The target is the bacterial phosphohistidine phosphatase SixA.

Target sequence: MRLLIIRHAIAVARETPGIPDTDRPLTEEGEAKFREAARGLARLVDSPDALLTSPWLRAAQTARIAGEAWGKIQPMETEVLAGGSFEEQAAVLDGYPESATVAVVGHEPYVSALLARLLGSKQEDRLTFKKGGAALVEVPGRLADGGQLLWFLPPKVLRKLGG

Starting nanobody, numbered sequentially along the chain: EVQLQESGGGLVQAGGSLRLSCAASGSLSSFLLWGWYRQAPGKQREVVAVILPTGIEYYVDSVKGRFTISRDNAKNTVYLQMNSLKPEDTAVYYCNVVEKGRTASAEWGKGTLVTVSS

Every structure and mutation effect described here is predicted by computation, not measured.

The first candidate is S105→D, in the binder's CDR3, where serine only grazes target R2. This variant is predicted to bind more tightly than the starting design. D105 forms a salt bridge with R2. Nearby, the backbone of binder R102 gains a hydrogen bond to the backbone of target D46, while binder A104 loses its backbone hydrogen bond to R2. The likely benefit is a firm polar partner for the arginine, which serine hardly engaged. This candidate becomes the incumbent.

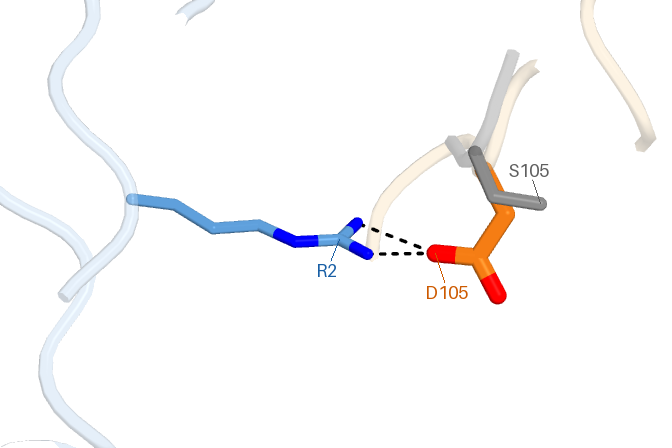
S105→D beside target R2, with the old side chain in gray, the new one in orange and target residues in blue. Throughout, dashed lines are the polar contacts of just the one model drawn; the text goes by what most predictions agree on, which may be fewer bonds.

D105→W replaces the aspartate that pairs with target R2. Our model suggests that this severely hinders recognition of the target. No reliable binding arrangement emerges, so there are no new contacts to read. A bulky indole is probably a poor substitute for a small polar group beside the arginine. D105 stays.

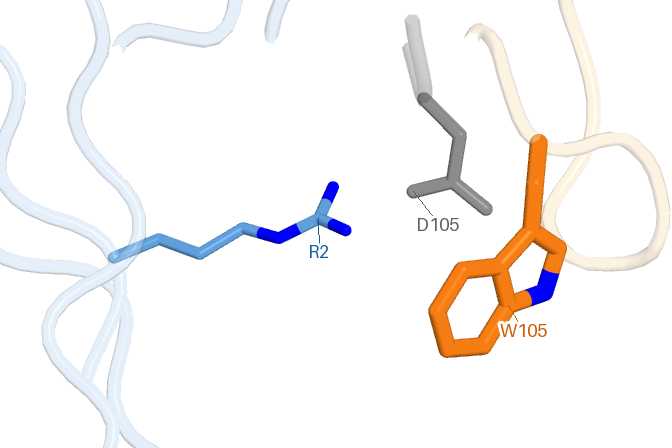
D105→W near target R2, with the variant overlaid on the incumbent's pose.

Y58→Q changes a CDR2 tyrosine that lies against target K156, V157 and K160. Once this mutation is made, the predicted interaction is badly undermined, and the binder has no dependable placement. An aromatic ring can cover both a valine and the aliphatic stems of lysines, and glutamine probably lacks the broad surface to do so. Y58 is retained.

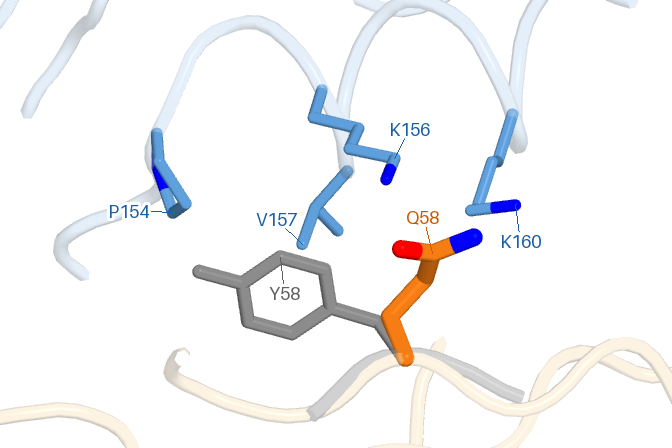
Y58→Q overlaid on the incumbent's pose, with target P154, K156, V157 and K160.

Y58→R alters the same tyrosine on the K156, V157 and K160 patch. The variant is predicted to bind far less tightly than the incumbent, again without a convincing pose. Positive charge between two target lysines may add a penalty, but neutral glutamine also fares badly, so loss of the ring is the simpler explanation. The incumbent stands.

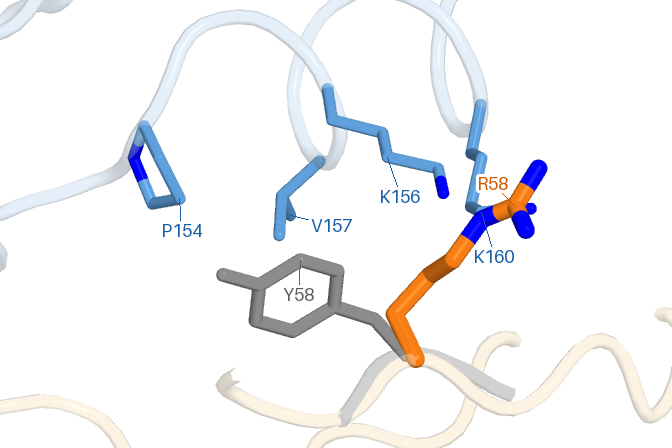
Y58→R overlaid on the incumbent's pose, with target P154, K156, V157 and K160.

N96→D sits at the base of CDR3, where asparagine hydrogen-bonds to the backbone of target L150. The model suggests that recognition is greatly impaired. The binder adopts a different pose, in which D96 forms a salt bridge with target K160. Aspartate lacks the amide's hydrogen-bond donor, so it plausibly cannot keep the original link to the target strand. A salt bridge in a rearranged complex need not signal progress, and N96 stays.

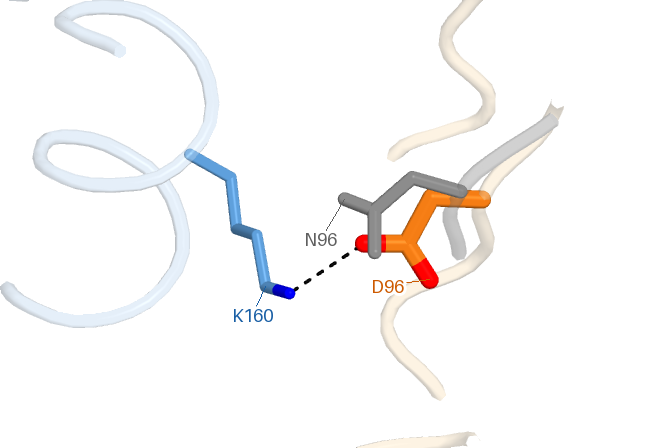
N96→D with target K160, showing the previous binder overlaid on the new pose.

P53→D + T103→S changes two loops. P53 in CDR2 has no consistent target contact, while T103 in CDR3 rests against target R2 and hydrogen-bonds to it through the backbone. With both mutations made, the predicted interaction is strengthened. D53 forms a salt bridge with target R43, and S103 only brushes R2 and D46. Binder K100 now sits near the like-charged R43, and binder R102 loses its backbone bond to D46. The new charge pair is a plausible source of the gain, but neither mutation is tested alone. Both enter the incumbent.

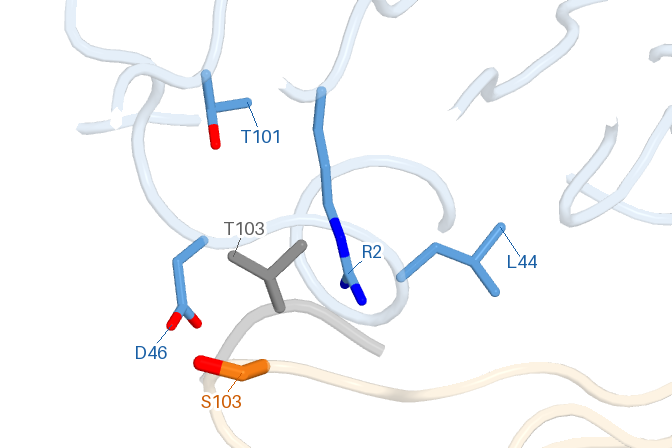
The T103→S mutation of this pair, with target R2, L44, D46 and T101.

L32→A shortens a CDR1 leucine that packs against target R43 and L44. This variant is expected to bind less tightly than the incumbent. A32 makes only glancing contact with target L44 and L161, and binder Y58 loses contact with target P154. A methyl group probably leaves this largely nonpolar site underfilled. L32 is kept.

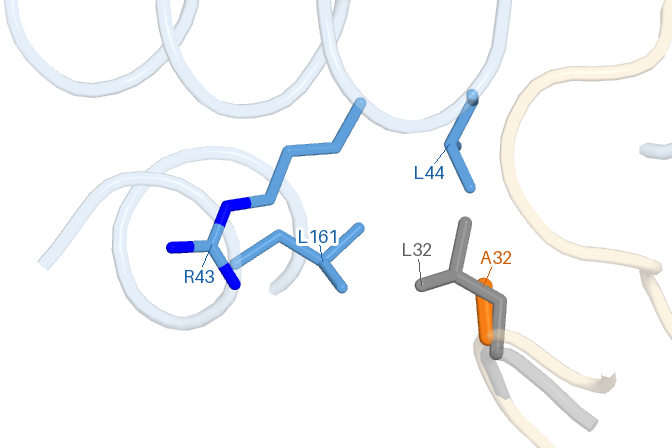
L32→A with target R43, L44 and L161.

L32→M puts a longer, unbranched side chain in place of the leucine on target R43 and L44. Our model suggests that this hinders recognition. M32 keeps both contacts and reaches target L161, and binder K100 is no longer close to R43. These changes look favorable and do not explain the decline, though methionine's flexibility may carry a cost. The incumbent is unchanged.

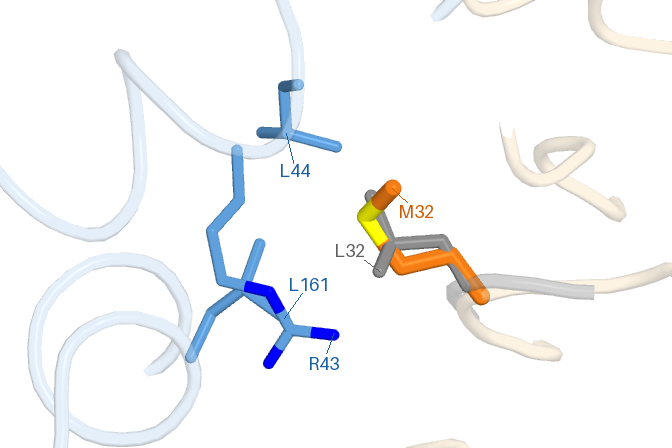
L32→M with target R43, L44 and L161.

L32→F substitutes an aromatic ring for that leucine, again facing target R43 and L44. Once it is made, the computed interaction is weakened. F32 also packs against R43, L44 and L161, so wider contact alone does not help. With smaller, longer and aromatic replacements all behind, the site appears to prefer leucine's particular shape. L32 remains.

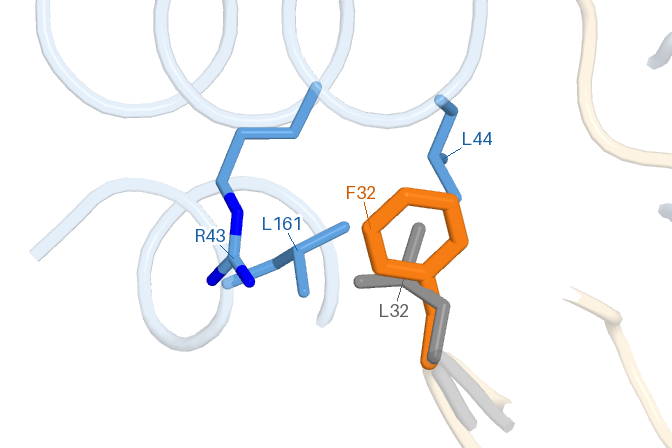
L32→F with target R43, L44 and L161.

A106→G removes the CDR3 methyl group that rests on target L150. The variant is predicted to bind about as tightly as the incumbent. G106 hardly reaches L150, while binder R102 regains its backbone hydrogen bond to target D46. Either the methyl contributes little or the loop's adjustment offsets its loss. A106 is kept.

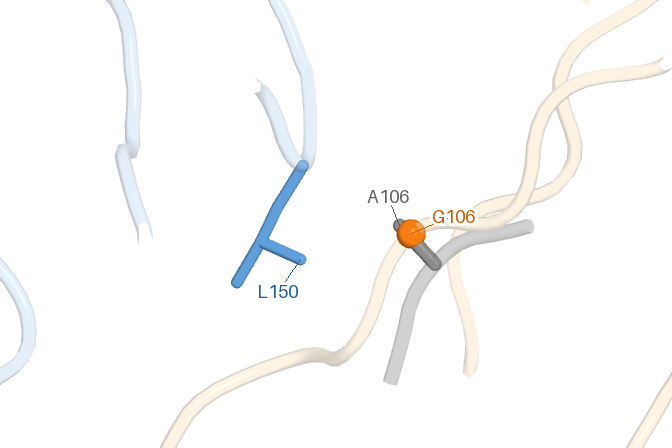
A106→G beside target L150.

I56→W enlarges a CDR2 residue that packs against target K160. The model suggests that this enhances recognition. W56 spreads across K156, V157 and K160. Elsewhere, binder A104 gains contact with target V45, and binder V47 loses contact with target P154. The broad indole probably covers the valine and lysine stems better than isoleucine can, echoing the preference for a ring at position 58. This candidate becomes the incumbent.

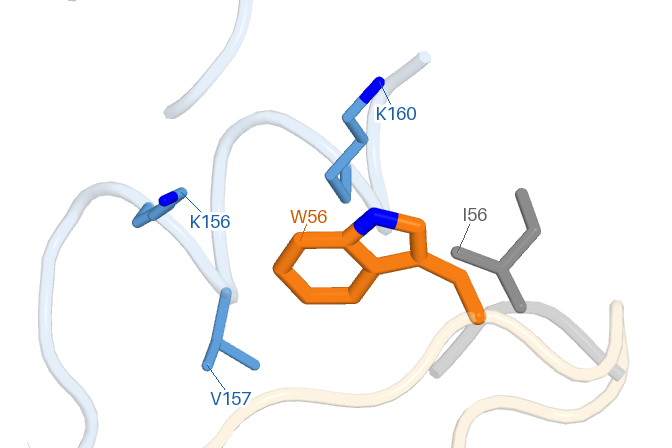
I56→W with target K156, V157 and K160.

N96→Y + R102→M changes two CDR3 residues. N96 hydrogen-bonds to the backbone of target L150, and in the incumbent R102 engages target D46 through packing, a salt bridge and a backbone hydrogen bond. With this pair in place, the predicted interaction is severely undermined. Y96 packs against target W151 and L153, and M102 only skims D46. Binder S103 loses a backbone bond to target R2, and framework Q44 trades packing on target L119 and L127 for a hydrogen bond to T128. Loss of the N96 bond would fit the aspartate result, but the two mutations cannot be separated here. Neither is carried forward.

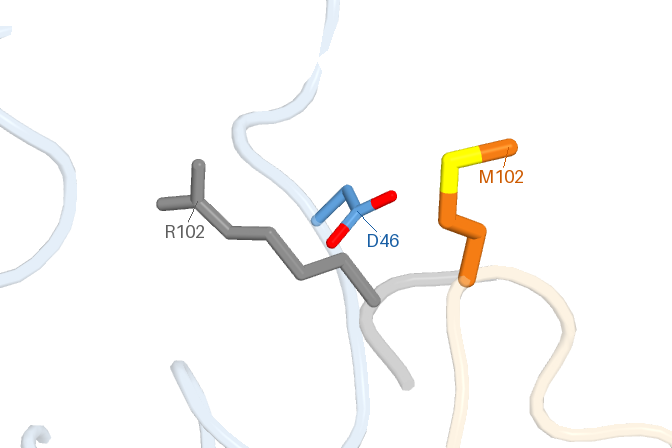
The R102→M mutation of this pair, beside target D46.

R102→H changes only the arginine that engages target D46. This variant is predicted to bind about as tightly as the incumbent. H102 has no persistent target contact, and binder A104 loses its packing on target V45. The contacts at 102 therefore seem dispensable, which points toward N96→Y as the larger problem in the previous pair without proving it. R102 stays.

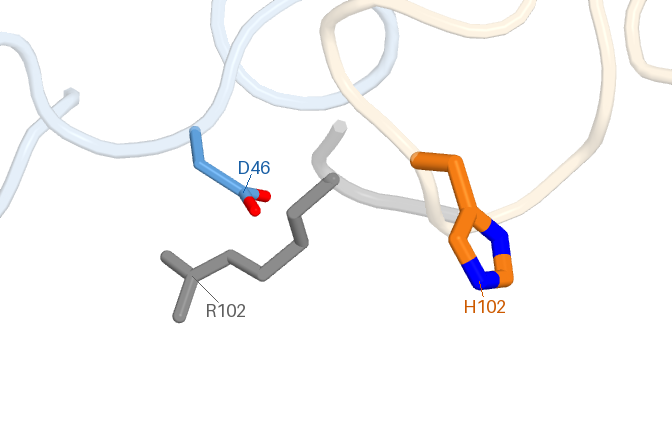
R102→H near target D46.

G101→T + D105→N alters a CDR3 glycine that grazes target R43 and the aspartate paired with target R2. Our model suggests that recognition is essentially unaffected. T101 makes no lasting contact, and N105 hydrogen-bonds to R2. Binder Q44 gains a hydrogen bond to target S121, and the backbone of binder S103 gains one to target D46. A neutral polar partner for R2 may be enough, although the second mutation and the added bonds could mask a cost. The incumbent is retained.

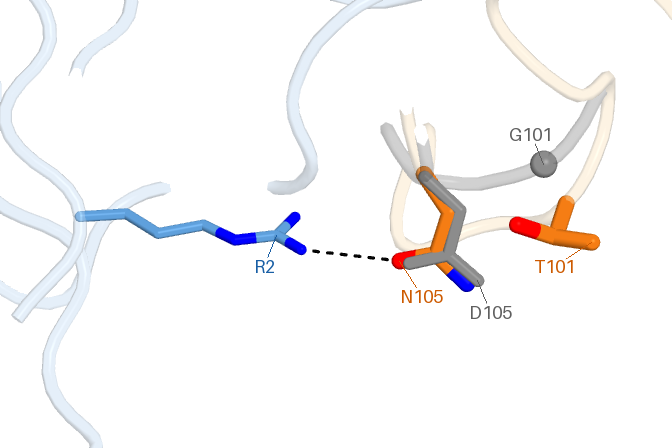
G101→T + D105→N with target R2.

L52→G removes a CDR2 side chain that lies on target K160 and L161. Once it is made, the predicted interaction stays about level with the incumbent's. G52 has no regular target contact, and binder W56 loses touch with target K156. Binder L33 gains packing on target L44, while binder Q44 shifts from target L119 to A116 and R126. The leucine may matter little, or these adjustments may compensate. L52 is kept.

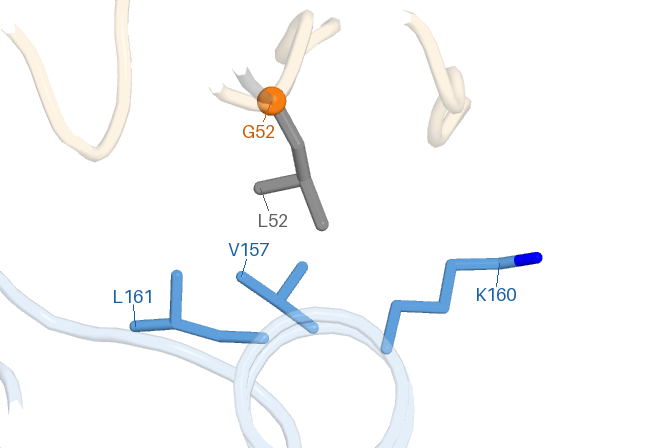
L52→G with target V157, K160 and L161.

The best design overall carries P53→D + I56→W + T103→S + S105→D. It is predicted to bind far better than the starting nanobody, with a confidently modelled interface.

Final sequence: EVQLQESGGGLVQAGGSLRLSCAASGSLSSFLLWGWYRQAPGKQREVVAVILDTGWEYYVDSVKGRFTISRDNAKNTVYLQMNSLKPEDTAVYYCNVVEKGRSADAEWGKGTLVTVSS

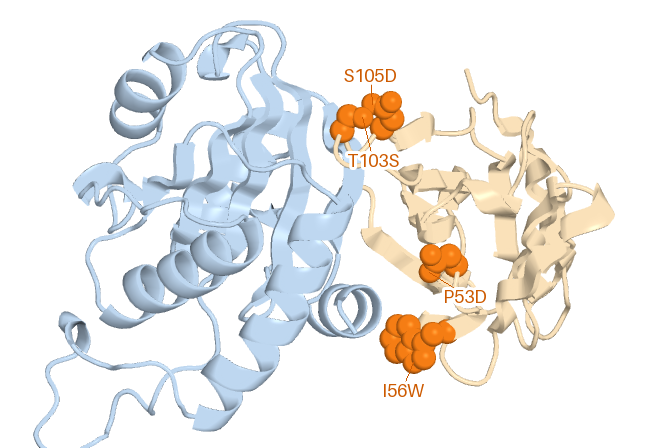
The final complex, with the target in pale blue, the binder in pale orange and side chains that differ from the start as orange spheres.

Against SixA, the predictions favor aromatic rings at binder positions 56 and 58, over target P154, K156, V157 and K160, and leucine at 32, against target R43 and L44. They favor asparagine at 96, bonded to the backbone of target L150. Framework Y37 and W108 bond to the same strand at F152 and L149, though neither is varied. The target's arginines suit short polar partners: aspartate, or perhaps asparagine, at 105 for R2, and aspartate at 53 for R43, the latter supported only together with T103→S.

Binder positions 52, 102 and 106, and probably 101, tolerate the substitutions tried. The changes to avoid, on these predictions, are glutamine or arginine at 58, tryptophan at 105, aspartate and probably tyrosine at 96, and alanine, methionine or phenylalanine at 32.